# Editing a minibinder against a Bacteroidota PDZ domain

A tyrosine, with its broad ring and polar tip, sat on a loop of the target, a PDZ domain-containing protein from Bacteroidota.

Target sequence: MGKSSFKVSMGIMPDYTFSGNGVLVDGVSENRPAEKAGVKTGDVIIQLGEHKVSDVQTYMQALNKFNKGQSTKVKLLRGKEELTLDLTF

Starting minibinder, 67 residues: SQLARIQRNLAQVDASISVTEDHIITLIINGREFSFPASDPRLPKDEFTPEDIARIRAILKENLPPV

The predicted pose of the binder on its target:
């Protein structure tokens, strides 16, 4: 799959049926970047670095802009709060 | 690239899913086939009941890798 060299991931499971703005987190894998950064199930990711996230497609496109080991900011909605977390791929 | 398929039949919806090594998802729901990349899972939601959507969500959650 030539895939071993192309994309980073943070270790979330999106809710693929979510129709709002952003990516609703439906699961967080243990010992992956998202868990270490403090992402929780129920969060709605709306920005990754300088890249706005409006759905799973734009989230995946944003991931292509990062490399393994790179640190960035993740902006998300948790209930009524907006949080910005530090995340390292 | 090699293709690896995971197929699972669900009795209540008569559904199956397969996922290739290239992360192409194929759903067969009541005899209808839907194929899309995992990075862009566009379901025609107006063609499914809310109950079907909830089951499709569960299938996708159980069979797609974390991102």
């Amino acid at each position: 799959m030539g895939k071993s060299s192309f994309k980073v991931s943070m270790g979330i499971m999106p809710d693929y049926t979510f129709s709002g703005n952003g990516v609703l987190v439906d699961g967080v894998s243990e010992n992956r970047p998202a868990e270490k950064a403090g992402v929780k199930t129920g969060d709605v990711i709306i920005q990754l670095g300088e890249h706005k996230v409006s759905d799973v497609q734009t989230y995946m496109q944003a991931l292509n802009k990062f490399n393994k080991g790179q640190s960035t900011k993740v902006k998300l909605l948790r209930g009524k709060e907006e949080l910005t977390l530090d995340l390292t791929f | 690239s090699q293709l690896a398929r995971i197929q699972r039949n669900l009795a209540q919806v008569d559904a199956s899913i397969s996922v290739t090594e290239d992360h192409i998802i194929t759903l067969i729901i009541n005899g209808r086939e839907f194929s899309f990349p995992a990075s862009d899972p566009r379901l025609p939601k107006d063609e499914f009941t809310p109950e079907d959507i909830a089951r499709i969500r569960a299938i996708l959650k159980e069979n797609l890798p974390p991102v």

All structures and binding changes here were computed by a structure prediction model, not measured. Each design was made from the running best, initially the starting sequence. Residues belong to the binder unless marked as the target's.

## I53T

The I53T variant was predicted to bind about as well as the start. The edit put a smaller, polar side chain in helix 2, but neither version could be placed reliably on the target, so the start remained the running best.

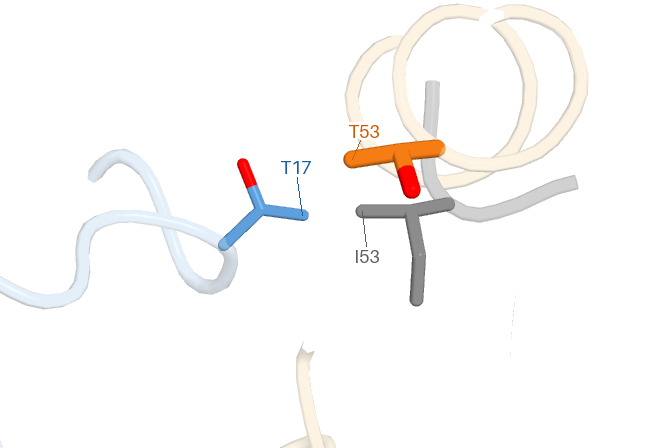
I53T near target T17, with the old side chain gray, the new one orange and the target blue. Each close-up shows one of several predicted models, with close polar atoms joined by dashes; the text goes by what most predictions agree on, which may be fewer bonds.

## L64V

L64V improved predicted binding and was carried forward. The binder now took a defined position, with this loop valine resting against target Y16. A branched hydrocarbon suits an aromatic ring, though that does not explain why valine beat leucine.

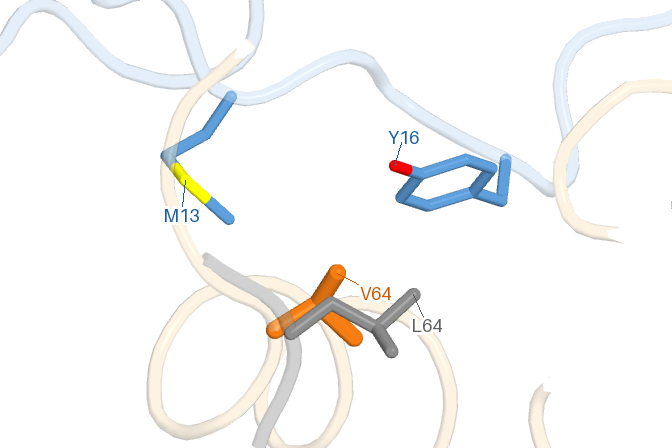
L64V beside target M13 and Y16.

## R57N

With R57N, modelled affinity fell, and the edit was dropped. In helix 2, R57 had formed salt bridges with target D15 and D26. Shorter, neutral asparagine cannot pair charges with those acids, which probably explains why the binder's placement became uncertain.

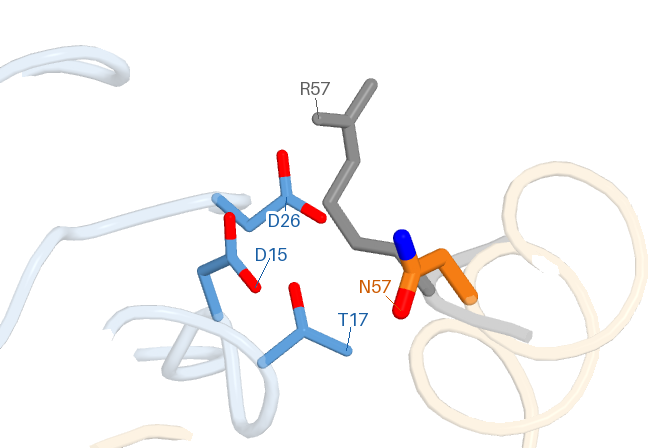
R57N overlaid on the earlier pose, with target D15, T17 and D26.

## H23N and K45L

Compared with the running best, H23N and K45L produced equivalent predicted binding, and neither was kept. Position 23, in strand 2, made no lasting contact either way. In a loop, L45 still touched target T17 but lacked lysine's hydrogen bond to its backbone. Elsewhere, P41 gained packing against target V56 and R57 lost packing against target D26, so the changes may have cancelled out.

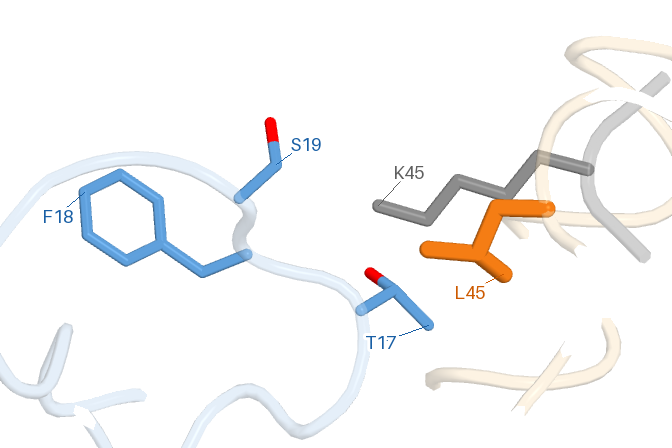
K45L beside target T17, F18 and S19.

## A58R and V64L

The A58R and V64L variant was expected to bind worse, and was set aside. A58, in helix 2, had made no consistent contact, whereas V64 had touched target Y16. The binder lost its defined position, and undoing L64V could have been enough to cause that.

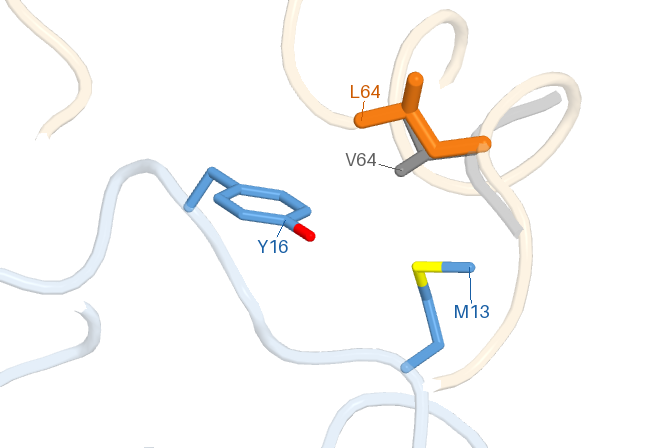
V64L beside target M13 and Y16.

## Q12F and V64L

Q12F with V64L greatly improved predicted binding, and this design became the running best. Loop residue Q12 had made no stable contact, but F12 lay against Q57, M60 and Q61 on a target helix, where methionine offers a greasy surface. L64, like valine before it, met target Y16.

The binder also shifted. In helix 1, R5 reached target S19, I6 met target T17, and N9 hydrogen-bonded to the backbone of target Y16. Meanwhile S39, P41 and K45 lost their links to target Q57, Y16 and T17, respectively. Since V64L restored the original leucine, Q12F alone accounted for the gain over the start.

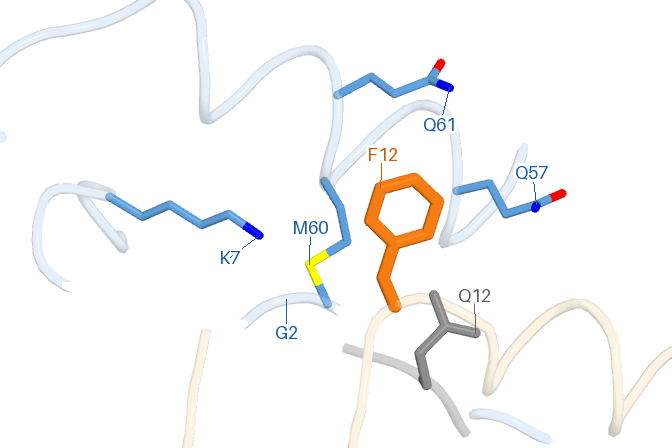
Q12F near target Q57, M60 and Q61, with the old binder overlaid on the new pose.

## F12S and K45P

With F12S and K45P, computed affinity stayed about where it was, and neither edit was kept. Serine still touched target M60 but no longer reached target Q57 or Q61, while loop position 45 stayed out of the interface. The ring was apparently dispensable, at least alongside a proline that may have compensated by stiffening its own loop.

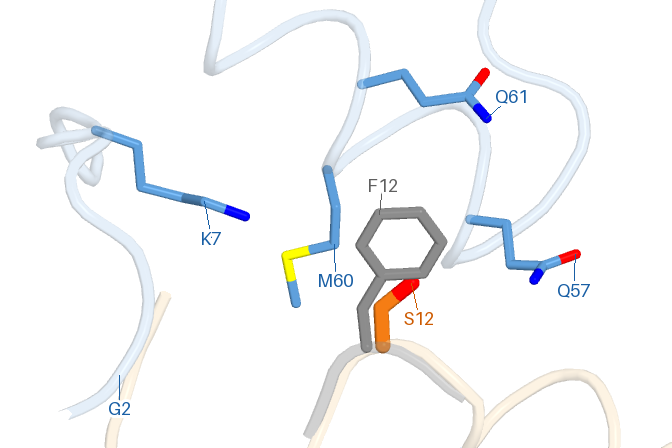
F12S beside target Q57, M60 and Q61.

## N9L and P65V

N9L and P65V produced far looser predicted binding than the running best, with no reliable placement. N9 had nestled against target Y16 and V56 and hydrogen-bonded to the tyrosine's backbone, which leucine's side chain cannot do. Loop residue P65 had only grazed target M13, but either edit could have been responsible.

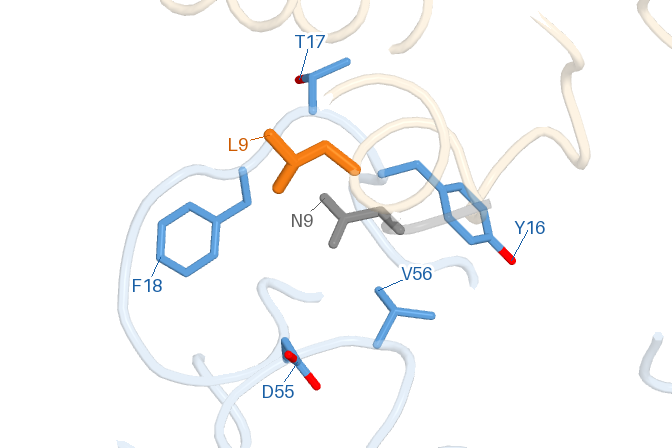
N9L overlaid on the earlier pose, with target Y16, T17 and V56.

## V13A

The V13A variant was predicted to bind far worse. V13, in the loop after helix 1, had leaned on target Y16. Alanine presumably covered too little of the ring, and the binder no longer settled into a clear position.

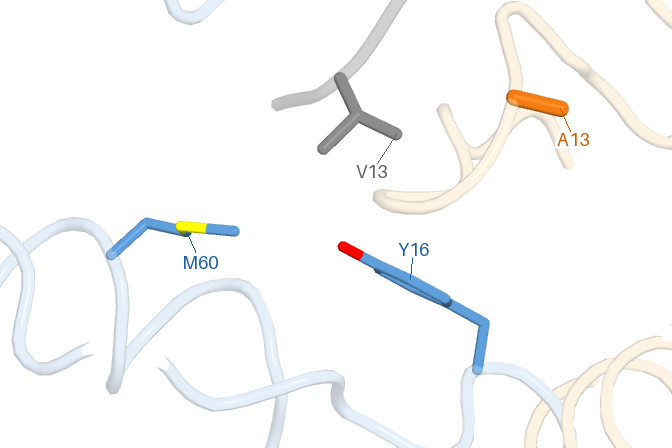
V13A overlaid on the earlier pose, with target Y16 and M60.

## P65Y

P65Y sharply weakened modelled binding and left the pose uncertain. Proline's faint contact with target M13 does not explain so large a loss. Its rigid ring may instead have shaped the binder's tail.

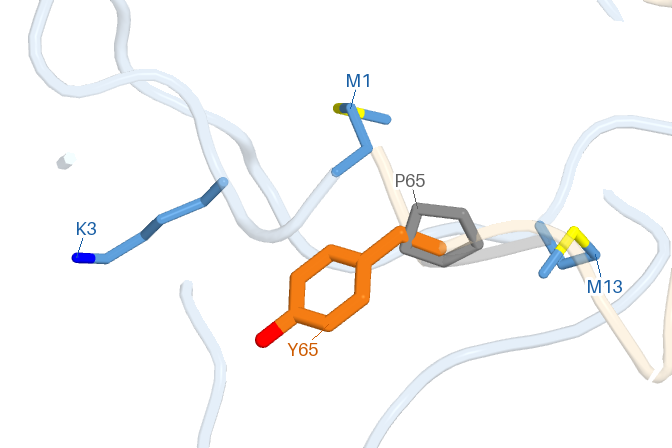
P65Y near target M1, K3 and M13.

## L10D and F12Y

With L10D and F12Y, predicted affinity fell steeply, and no clear pose emerged. Aspartate put a charge in helix 1 where L10 had covered target Y16, while tyrosine added a hydroxyl to the ring that had met target M60. Burying either is potentially costly, and their effects were not separated.

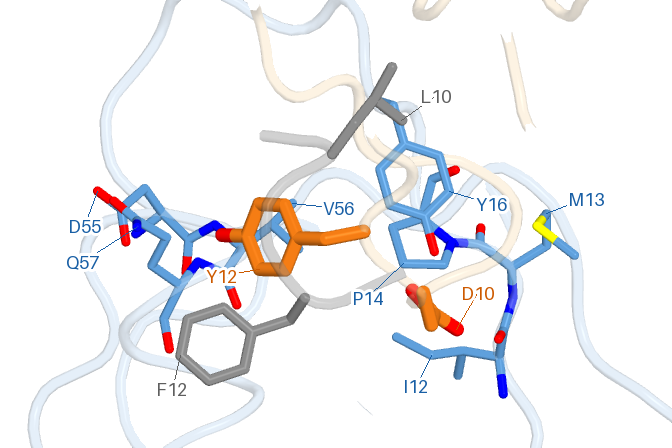
L10D and F12Y overlaid on the earlier pose, with target P14, Y16, V56 and Q57.

## L10I and R57N

Against the running best, L10I and R57N produced much looser computed binding, without a dependable pose. Isoleucine changed the branching of a side chain next to target Y16. Asparagine removed R57's salt bridge to target D26 and its reach toward target D15. R57N had already hurt alone, so L10I was not necessarily at fault.

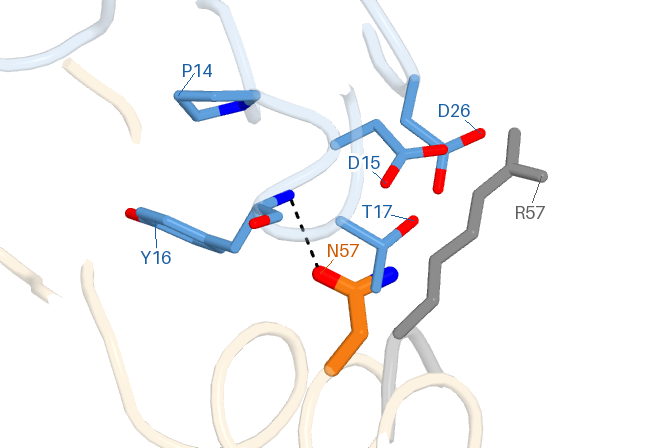
R57N beside target D15 and D26.

## K61W and L64E

The K61W and L64E variant was expected to bind far worse, and its position was unresolved. In helix 2, K61 had lain against target M13 and D26, hydrogen-bonding to the latter's backbone. Bulky tryptophan may have fitted poorly there, or charged glutamate may have been a poor substitute for leucine beside target Y16.

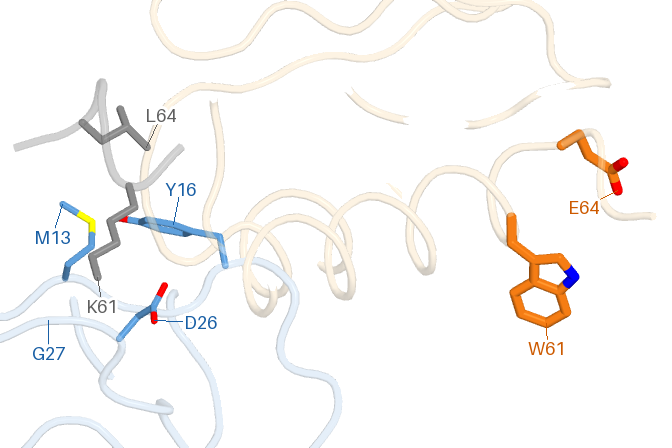
K61W and L64E overlaid on the earlier pose, with target M13, Y16 and D26.

## I53V and L64Y

I53V with L64Y greatly weakened predicted binding, leaving no trustworthy placement. Valine shortened a side chain that had touched target T17, and tyrosine enlarged one that had touched target Y16. Lost packing, crowding or both could have been the cause.

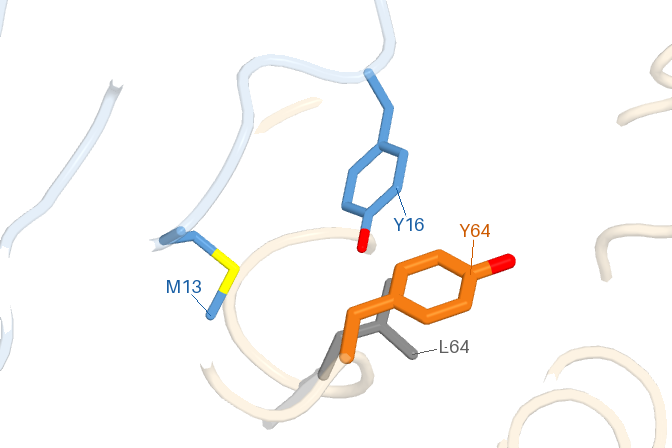
L64Y beside target M13 and Y16.

## F12H

With F12H, modelled affinity dropped sharply and the pose became uncertain. Histidine's polar ring may have suited the surface of target Q57, M60 and Q61 less well than phenylalanine's. Serine had been tolerated alongside K45P, so the trouble was perhaps polarity combined with bulk, which would also fit the original glutamine.

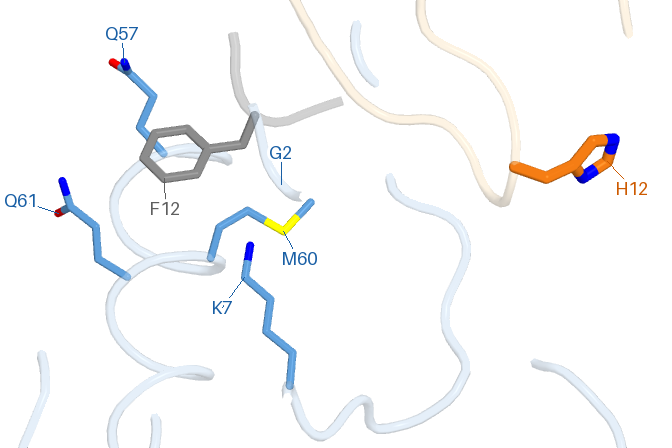
F12H overlaid on the earlier pose, with target Q57, M60 and Q61.

## N9E and V13L

N9E and V13L produced far looser predicted binding than the running best, with no settled pose. Both original residues had touched target Y16. Glutamate added length and charge while removing asparagine's hydrogen bond donor, and leucine needed more room than valine. Either might have spoiled the fit.

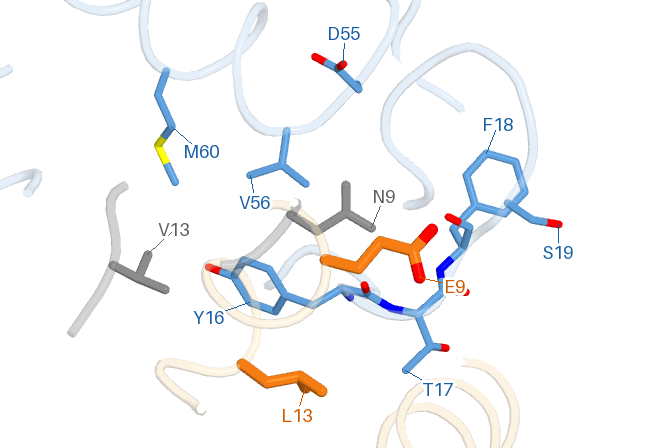
N9E and V13L overlaid on the earlier pose, with target Y16, D55, V56 and M60.

## R8Q

The R8Q variant was predicted to bind far worse and could not be placed with confidence. R8, in helix 1, had only brushed target Q57, so the contacts do not explain why a shorter, neutral residue cost so much.

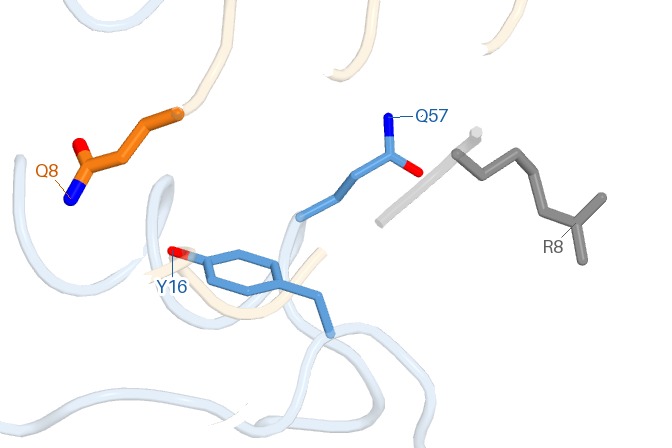
R8Q overlaid on the earlier pose, with target Y16 and Q57.

## What the target wanted

The best design overall came from Q12F with V64L, and differed from the start only by Q12F. It was predicted to bind far better, through a confidently modelled interface.

Final sequence: SQLARIQRNLAFVDASISVTEDHIITLIINGREFSFPASDPRLPKDEFTPEDIARIRAILKENLPPV

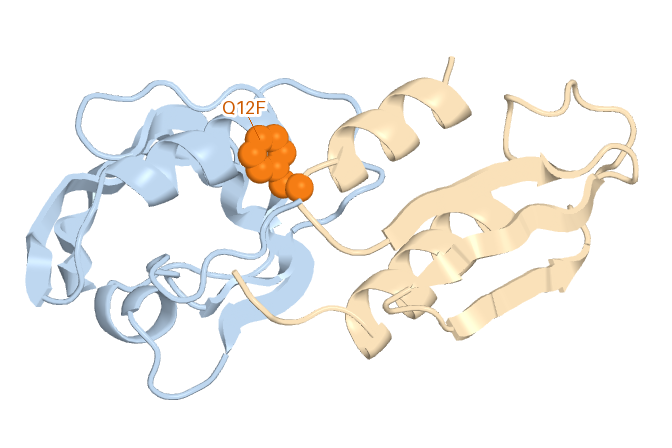
The final complex, with the target pale blue, the binder pale orange and the Q12F side chain as orange spheres.

The predictions favored a hydrophobic cradle around target Y16, built from L10, V13, L60 and L64, with the small amide of N9 bonding to that tyrosine's backbone. Next to it, I6, I53 and I56 enclosed target T17, and R5 hydrogen-bonded to the backbone of target T17 and F18. Facing target M60, phenylalanine was the best-supported choice at position 12, although serine with K45P did about as well.

Near target D15 and D26, the favored side chains were long and positive, as in R57 and K61. At the tail, V67 formed backbone hydrogen bonds with target M10, G11 and I12 and tucked against target P14, Y59 and M60, resembling a typical hydrophobic PDZ ligand terminus. That valine was never edited.

The predictions argued against shrinking V13, putting histidine or glutamine at position 12, and replacing R57 with asparagine. Charge or extra bulk around target Y16 also looked unfavorable, though that evidence came from paired edits. They favored keeping R8 and P65 as well, since having little contact did not make a residue safe to change.